Our target is a bacterial protein of the MmcQ/YjbR family of DNA-binding proteins, from Pseudomonadota.

Here is its sequence: MKWDEFVKIAKELPEVEESTSYGRPAIKVRGKFMAGYNPNEKAFVLRIANVEEQDFLCEMAPELFYITPHYKGYPALMMRPGKLTKKEARGRLEKAWRLQAPRSVIKAHDSQS

We start from this 82-residue minibinder: MRRREEERRRRRLRRILDEIMEEVEKILEKVEKRGDPELVERLRKILRNARYLQEHEDDLEKYFPAFQKKVRRVVKEYRLSQ

Structure prediction before any mutation:
């Protein structure tokens, strides 16, 4: 999956914008980090809930999810773009969005279903 | 239709998950008594992963096959070590 395709999927969610974080491409909701591109790893960084989720995903699907030492103990992980499906991307981006979006934005979105 | 079918699948997977946890807990007790700390840690990791799946239903269906494969591998190692 290309970064631009990943951004298009993320923008299906309310209030999501393409931005930068520390000079790198990023996806944010109301200024809060959801995901980014790490050019050194050529991988997508994803905000997740906690270290328990980091451990679980990296163990269950190491072909898709991994960390570098920089991310140990931090609620984020790396995704391999070549292993990432649209379905997985939508699911993971929605979870990151729900972690970061204001409660009012989430409520408005959930009420339209 | 789809929502009801997904809920039924999730209930079935939760029941199987409970059964796996019960079996693994019994194995863990036996392995703790014989003093195999590496196998104890692998069994405890299975239980942590099972609790994660209980709390995160959206990951349950997707990662249950990978989880079950890891359980089978550890249980096989236990059986070969008896």
């Amino acid at each position: 999956m290309k970064w631009d395709e990943f951004v298009k999927i993320a923008k299906e969610l309310p209030e999501v914008e393409e931005s930068t974080s520390y000079g790198r491409p990023a996806i944010k909701v109301r200024g809060k980090f959801m995901a980014g591109y790490n050019p050194n790893e050529k991988a997508f960084v994803l905000r997740i809930a906690n270290v328990e989720e980091q451990d679980f995903l990296c163990e269950m699907a190491p072909e898709l999810f991994y960390i570098t030492p920089h991310y140990k103990g931090y609620p984020a992980l790396m995704m391999r773009p070549g292993k990432l499906t649209k379905k997985e991307a939508r699911g993971r981006l929605e979870k990151a969005w729900r972690l970061q979006a204001p409660r009012s934005v989430i409520k408005a979105h959930d009420s339209q279903s | 239709m789809r929502r009801r079918e997904e809920e039924r699948r999730r209930r079935r997977l939760r029941r199987i998950l409970d059964e796996i946890m019960e079996e693994v807990e019994k194995i863990l007790e036996k392995v703790e008594k014989r003093g195999d700390p590496e196998l104890v840690e692998r069994l405890r990791k299975i239980l942590r992963n099972a609790r994660y799946l209980q709390e995160h239903e959206d990951d349950l269906e997707k990662y249950f096959p990978a989880f079950q494969k890891k359980v089978r591998r550890v249980v096989k190692e236990y059986r070969l070590s008896q």

The site is mostly helical. The target's F56, L57 and M60 form a hydrophobic patch, bordered by acidic E53 and E59, with E88, R92 and K95 nearby. The binder meets it with its second and third helices. Every structure and binding effect here is computed, and none is measured. Each mutant is built on the best design so far, the template, and compared with it. Mutations always refer to the binder.

We begin with Y63D and P65G, and the predicted effect is strongly negative. The mutant has no reliable pose. Y63, in helix 3, lies against the target's F56, L57 and M60 and hydrogen-bonds to E88, while P65 makes no lasting contact. Losing the ring may matter, as may a flexible glycine in the helix, but we cannot separate the two.

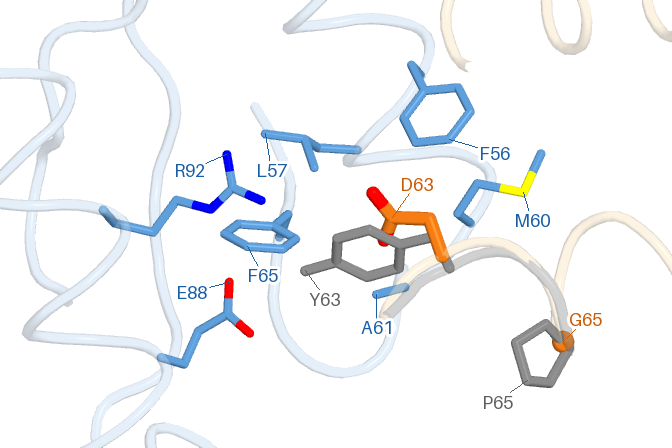
Y63D and P65G laid onto the template's pose near the target's F56, L57 and M60, with old side chains gray, new ones orange and target residues blue. Dashes in these pictures mark polar contacts in a single prediction; the description keeps to bonds found in a majority of the models.

Pairing K62E with Y63D also has a large negative predicted effect, with no convincing placement. Besides removing the tyrosine, this reverses the charge of K62, which forms a salt bridge with the target's E88. Two new acids near that glutamate could repel it.

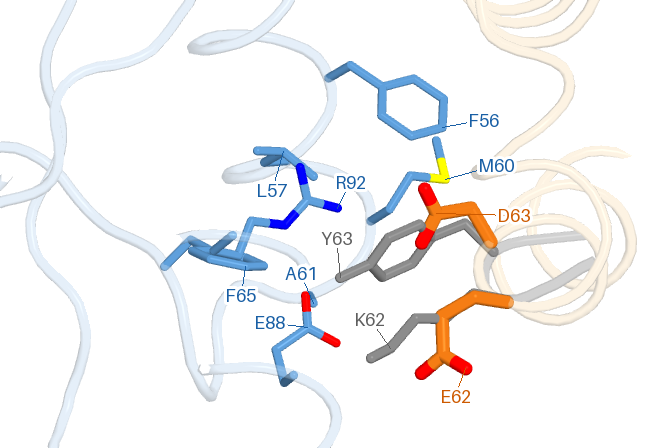
K62E and Y63D laid onto the template's pose, with the target's F56, M60, E88 and R92.

For N49G with A66S, the predicted effect is negative. N49, in helix 2, rests on the target's F56 and M60 and hydrogen-bonds to E59, whereas glycine only grazes F56. Serine at 66 keeps just a trace of alanine's contact with M60. The binder's K70 gains a salt bridge to E59, apparently too little to compensate.

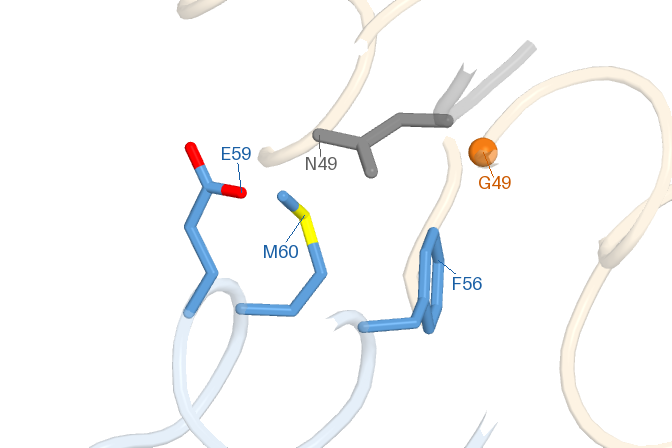
N49G beside the target's F56, E59 and M60.

Next come D58E and F67Y, whose predicted effect is neutral. Glutamate keeps aspartate's salt bridge to the target's K95, and tyrosine sits on M60 as phenylalanine does. These conservative changes preserve the contacts, and we keep the existing template.

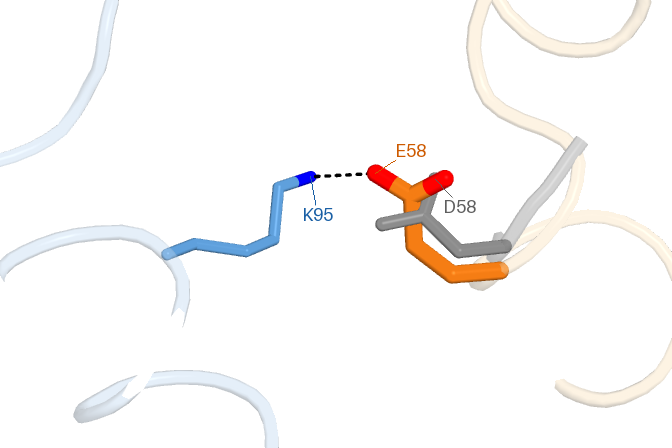
D58E beside the target's K95.

N49Y with Y63P has a strongly negative predicted effect and leaves the pose uncertain. Both original residues touch the target's F56 and M60. Tyrosine may be too bulky at 49, and proline, lacking a backbone NH, could distort helix 3.

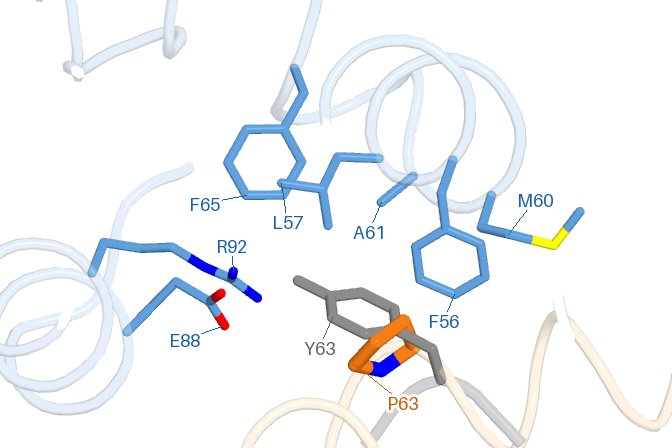
Y63P with the target's F56, L57, M60 and neighboring residues.

With L53D and K70R, the predicted effect is again negative and large, and no dependable complex emerges. L53, in helix 2, leans on the target's F56, and K70 lies along E59 and M60. Arginine keeps the charge, so a carboxylate against the aromatic ring is the likelier culprit, though neither mutation is tested alone.

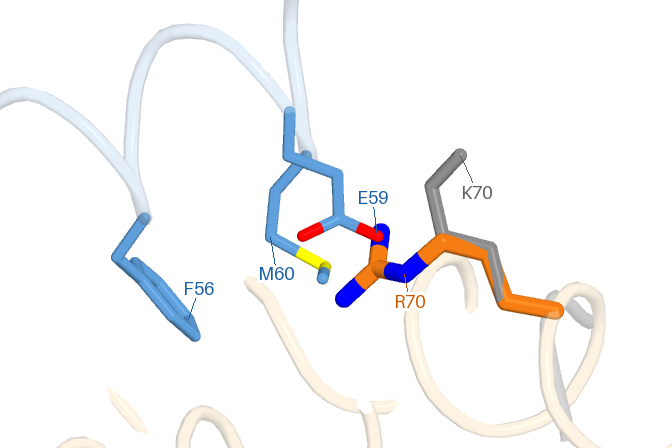
K70R laid onto the template's pose by the target's F56, E59 and M60.

Now take Y63D with K70A: the predicted effect is positive. The pose shifts. D63 gives up tyrosine's contacts with the target's L57, M60 and E88, stays against F56, and forms a salt bridge with R92, despite the like charge of E53 nearby. A70 retains lysine's contact with M60 but leaves E59.

Elsewhere, the binder's I46 reaches M60, Y52 touches E52, and R48 replaces K45 as the salt-bridge partner of E59. The binder loses its hydrogen bond from Y52 to E53 and its salt bridge from D59 to R92. Y63D has fared badly with other partners, so its value seems to depend on context; perhaps shortening residue 70 permits the new pose. Both mutations go into the template.

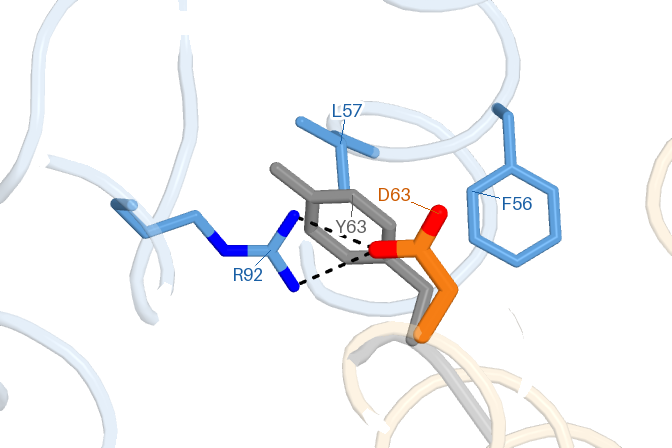
Y63D, with the old binder laid onto the new pose, near the target's F56, L57 and R92.

On this template, N49L and Y52N give a large negative predicted effect, without a trustworthy pose. Leucine cannot make N49's hydrogen bond to the target's E59. Asparagine at 52 lacks the broad ring that covers the target's E52, E53 and F56. Either loss could loosen helix 2's hold.

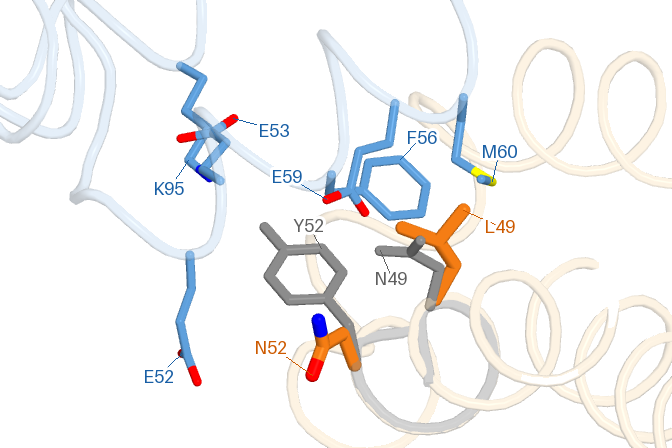
N49L and Y52N laid onto the template's pose by the target's E52, E53, F56, E59 and M60.

The predicted effect of R48L with R73I is strongly negative, and the binder finds no settled position. R48 pairs with the target's E59, and R73, in helix 3, with E63. Hydrophobic replacements can form neither salt bridge, which suggests that this acidic edge needs some positive charge opposite it.

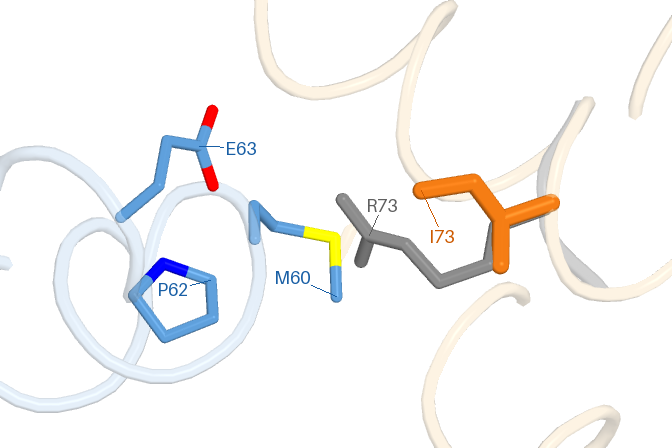
R73I laid onto the template's pose near the target's M60, P62 and E63.

D59W and A66D together have a large negative predicted effect, again with no credible pose. Tryptophan removes D59's salt bridge to the target's K95. A66 just brushes the target's M60 and A61, so aspartate there may push charge into nonpolar surroundings.

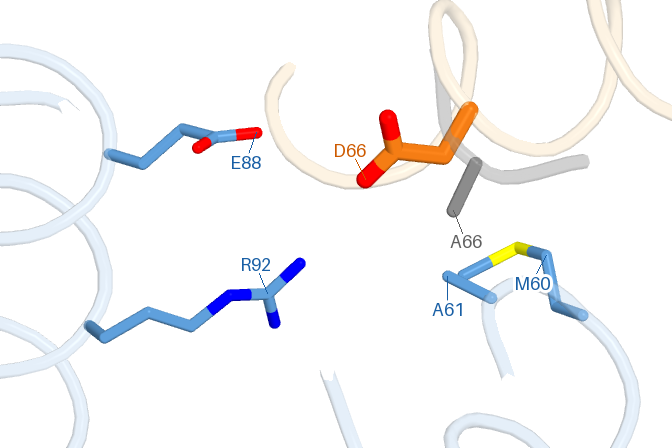
A66D with the target's M60, A61, E88 and R92.

When we try K45P and K69Q, the predicted effect is sharply negative and the placement unreliable. K45 lies against the target's E59, and proline could disrupt helix 2 there. Glutamine, being uncharged, cannot maintain K69's salt bridge to the target's E63.

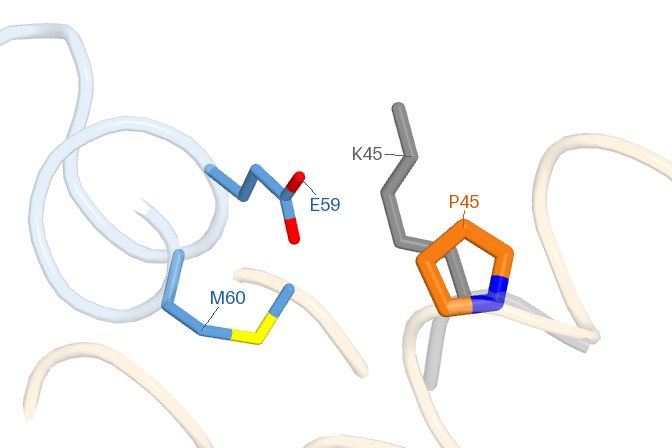
K45P laid onto the template's pose beside the target's E59 and M60.

R48K with Y52M is strongly negative in its predicted effect, and the pose is unresolved. Lysine keeps the charge that pairs with the target's E59, but with less reach. Methionine replaces the flat ring over E52, E53 and F56 with a flexible chain. Both mutants that remove Y52 fare badly, hinting that the ring matters, although each carries another mutation.

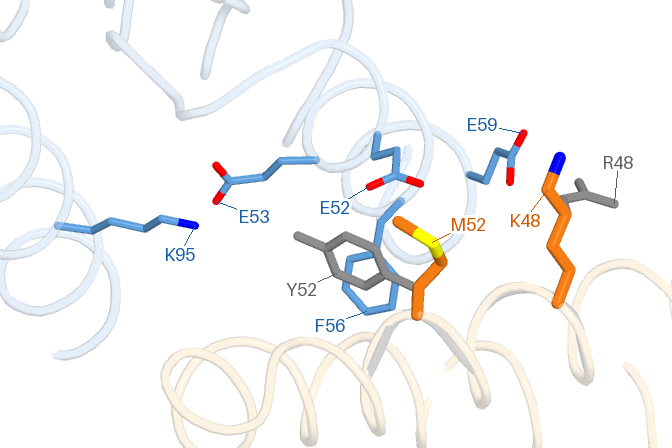
R48K and Y52M laid onto the template's pose with the target's E52, E53, F56 and E59.

For D63E and F67M we get a large negative predicted effect and no firm pose. D63 sits near the target's R92 and E53, where a longer acid might fit poorly. F67 now rests on F56, and methionine gives up that aromatic pairing. The contacts do not tell us which matters more.

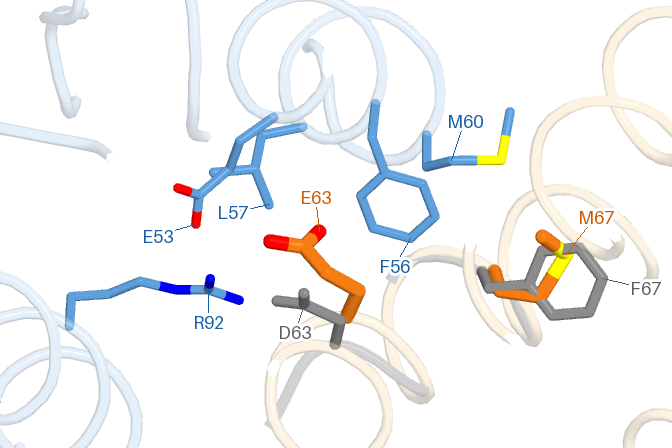
D63E and F67M laid onto the template's pose near the target's E53, F56, M60 and R92.

E57P with A70Y has a positive predicted effect. Position 57, in helix 3, has no persistent target contact before or after. Tyrosine at 70 touches the target's M60, as alanine does, and plausibly covers more of it, though proline could also contribute by shaping the backbone. The binder's K45 takes over from I46 against M60, and R73 loses its salt bridge to E63. We carry both mutations forward.

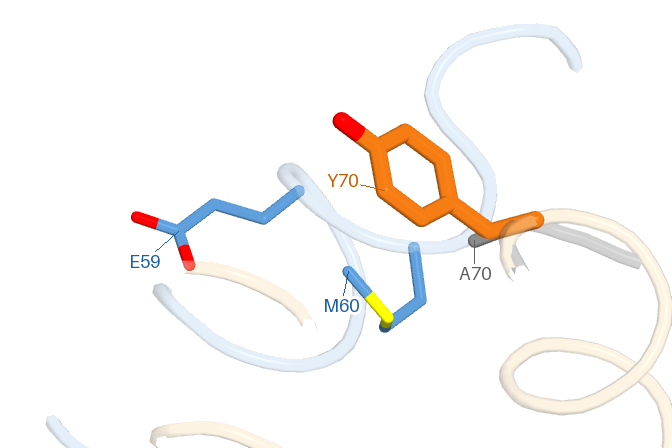
A70Y beside the target's E59 and M60.

Combining K62E with Y70A, the predicted effect is negative. In this template, K62 lies along the target's G91, R92 and K95 and makes a backbone hydrogen bond with R92, despite their like charges. Glutamate gains a salt bridge to R92, but loses that hydrogen bond and the K95 contact, and sits near acidic E88. Alanine still touches M60, with less surface to offer.

The binder's D59 also loses packing against K95, while I46 returns to M60 and R2 comes near the target's R98 and pairs with D110. New salt bridges alone evidently do not ensure a better prediction.

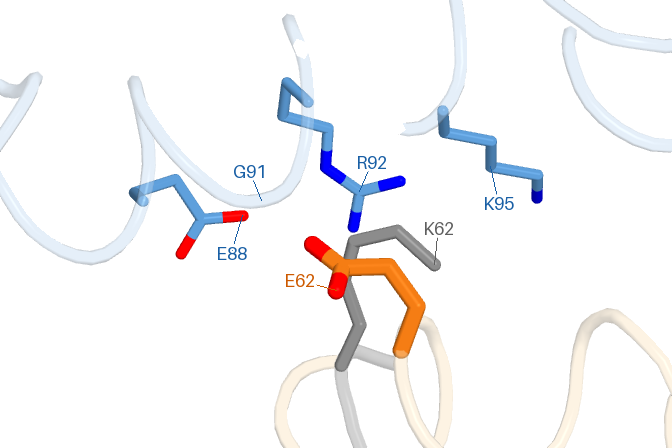
K62E among the target's E88, G91, R92 and K95.

With F67Y and Y70R, the predicted effect is strongly negative, and no clear pose remains. F67 touches the target's F56 and M60, and Y70 covers M60. F67Y was tolerated earlier, which points toward the charged arginine, but that was in a different pose, so the added hydroxyl could matter here.

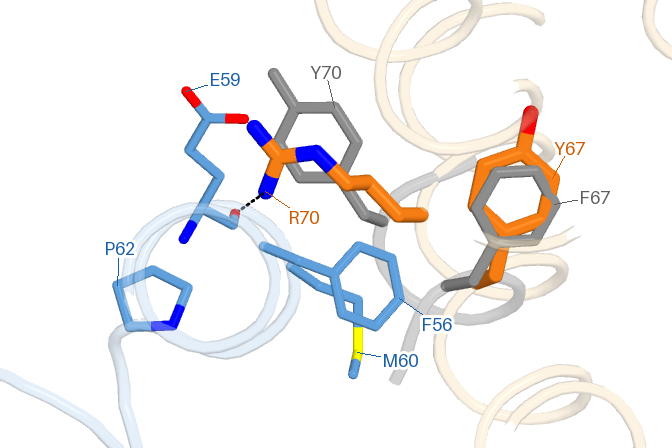
F67Y and Y70R laid onto the template's pose by the target's F56, E59, M60 and P62.

Our best design therefore carries E57P, Y63D and K70Y relative to the start. Its predicted binding is far better, and its modelled interface is confident.

Here is its sequence: MRRREEERRRRRLRRILDEIMEEVEKILEKVEKRGDPELVERLRKILRNARYLQEHPDDLEKDFPAFQKYVRRVVKEYRLSQ

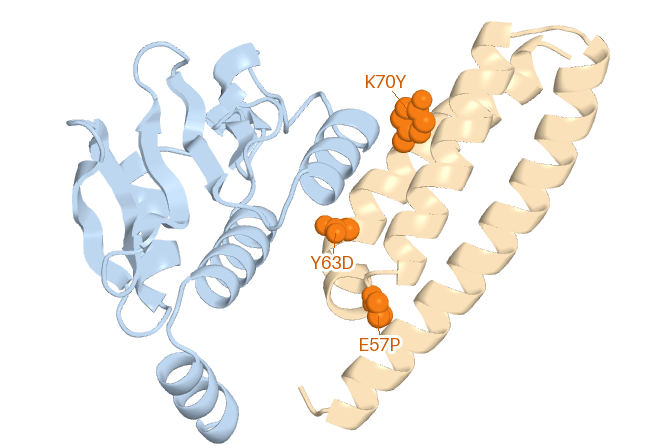
The whole final complex, with the target pale blue, the binder pale orange and side chains that differ from the start as orange spheres.

So what does this target want? The predictions favor covering its F56 and M60 with mostly aromatic and hydrophobic side chains: the binder's Y52, L53 and F67 on F56, and F67 and Y70 on M60. The binder's N49 touches both and adds a hydrogen bond to E59.

Around that patch, they favor basic binder residues at 48 and 69 for the target's E59 and E63, and aspartates at 59 and 63 for K95 and R92, with D63 favored only in the shifted pose. The binder's lysines at 45 and 62 add packing along the edges.

The predictions discourage prolines at contacting helix positions, acids at 53 or 66, arginine at 70, and losing N49 or the ring of Y52. Since every mutant changes two residues, these preferences remain inferences, and the same mutation can fare differently when its neighbors change.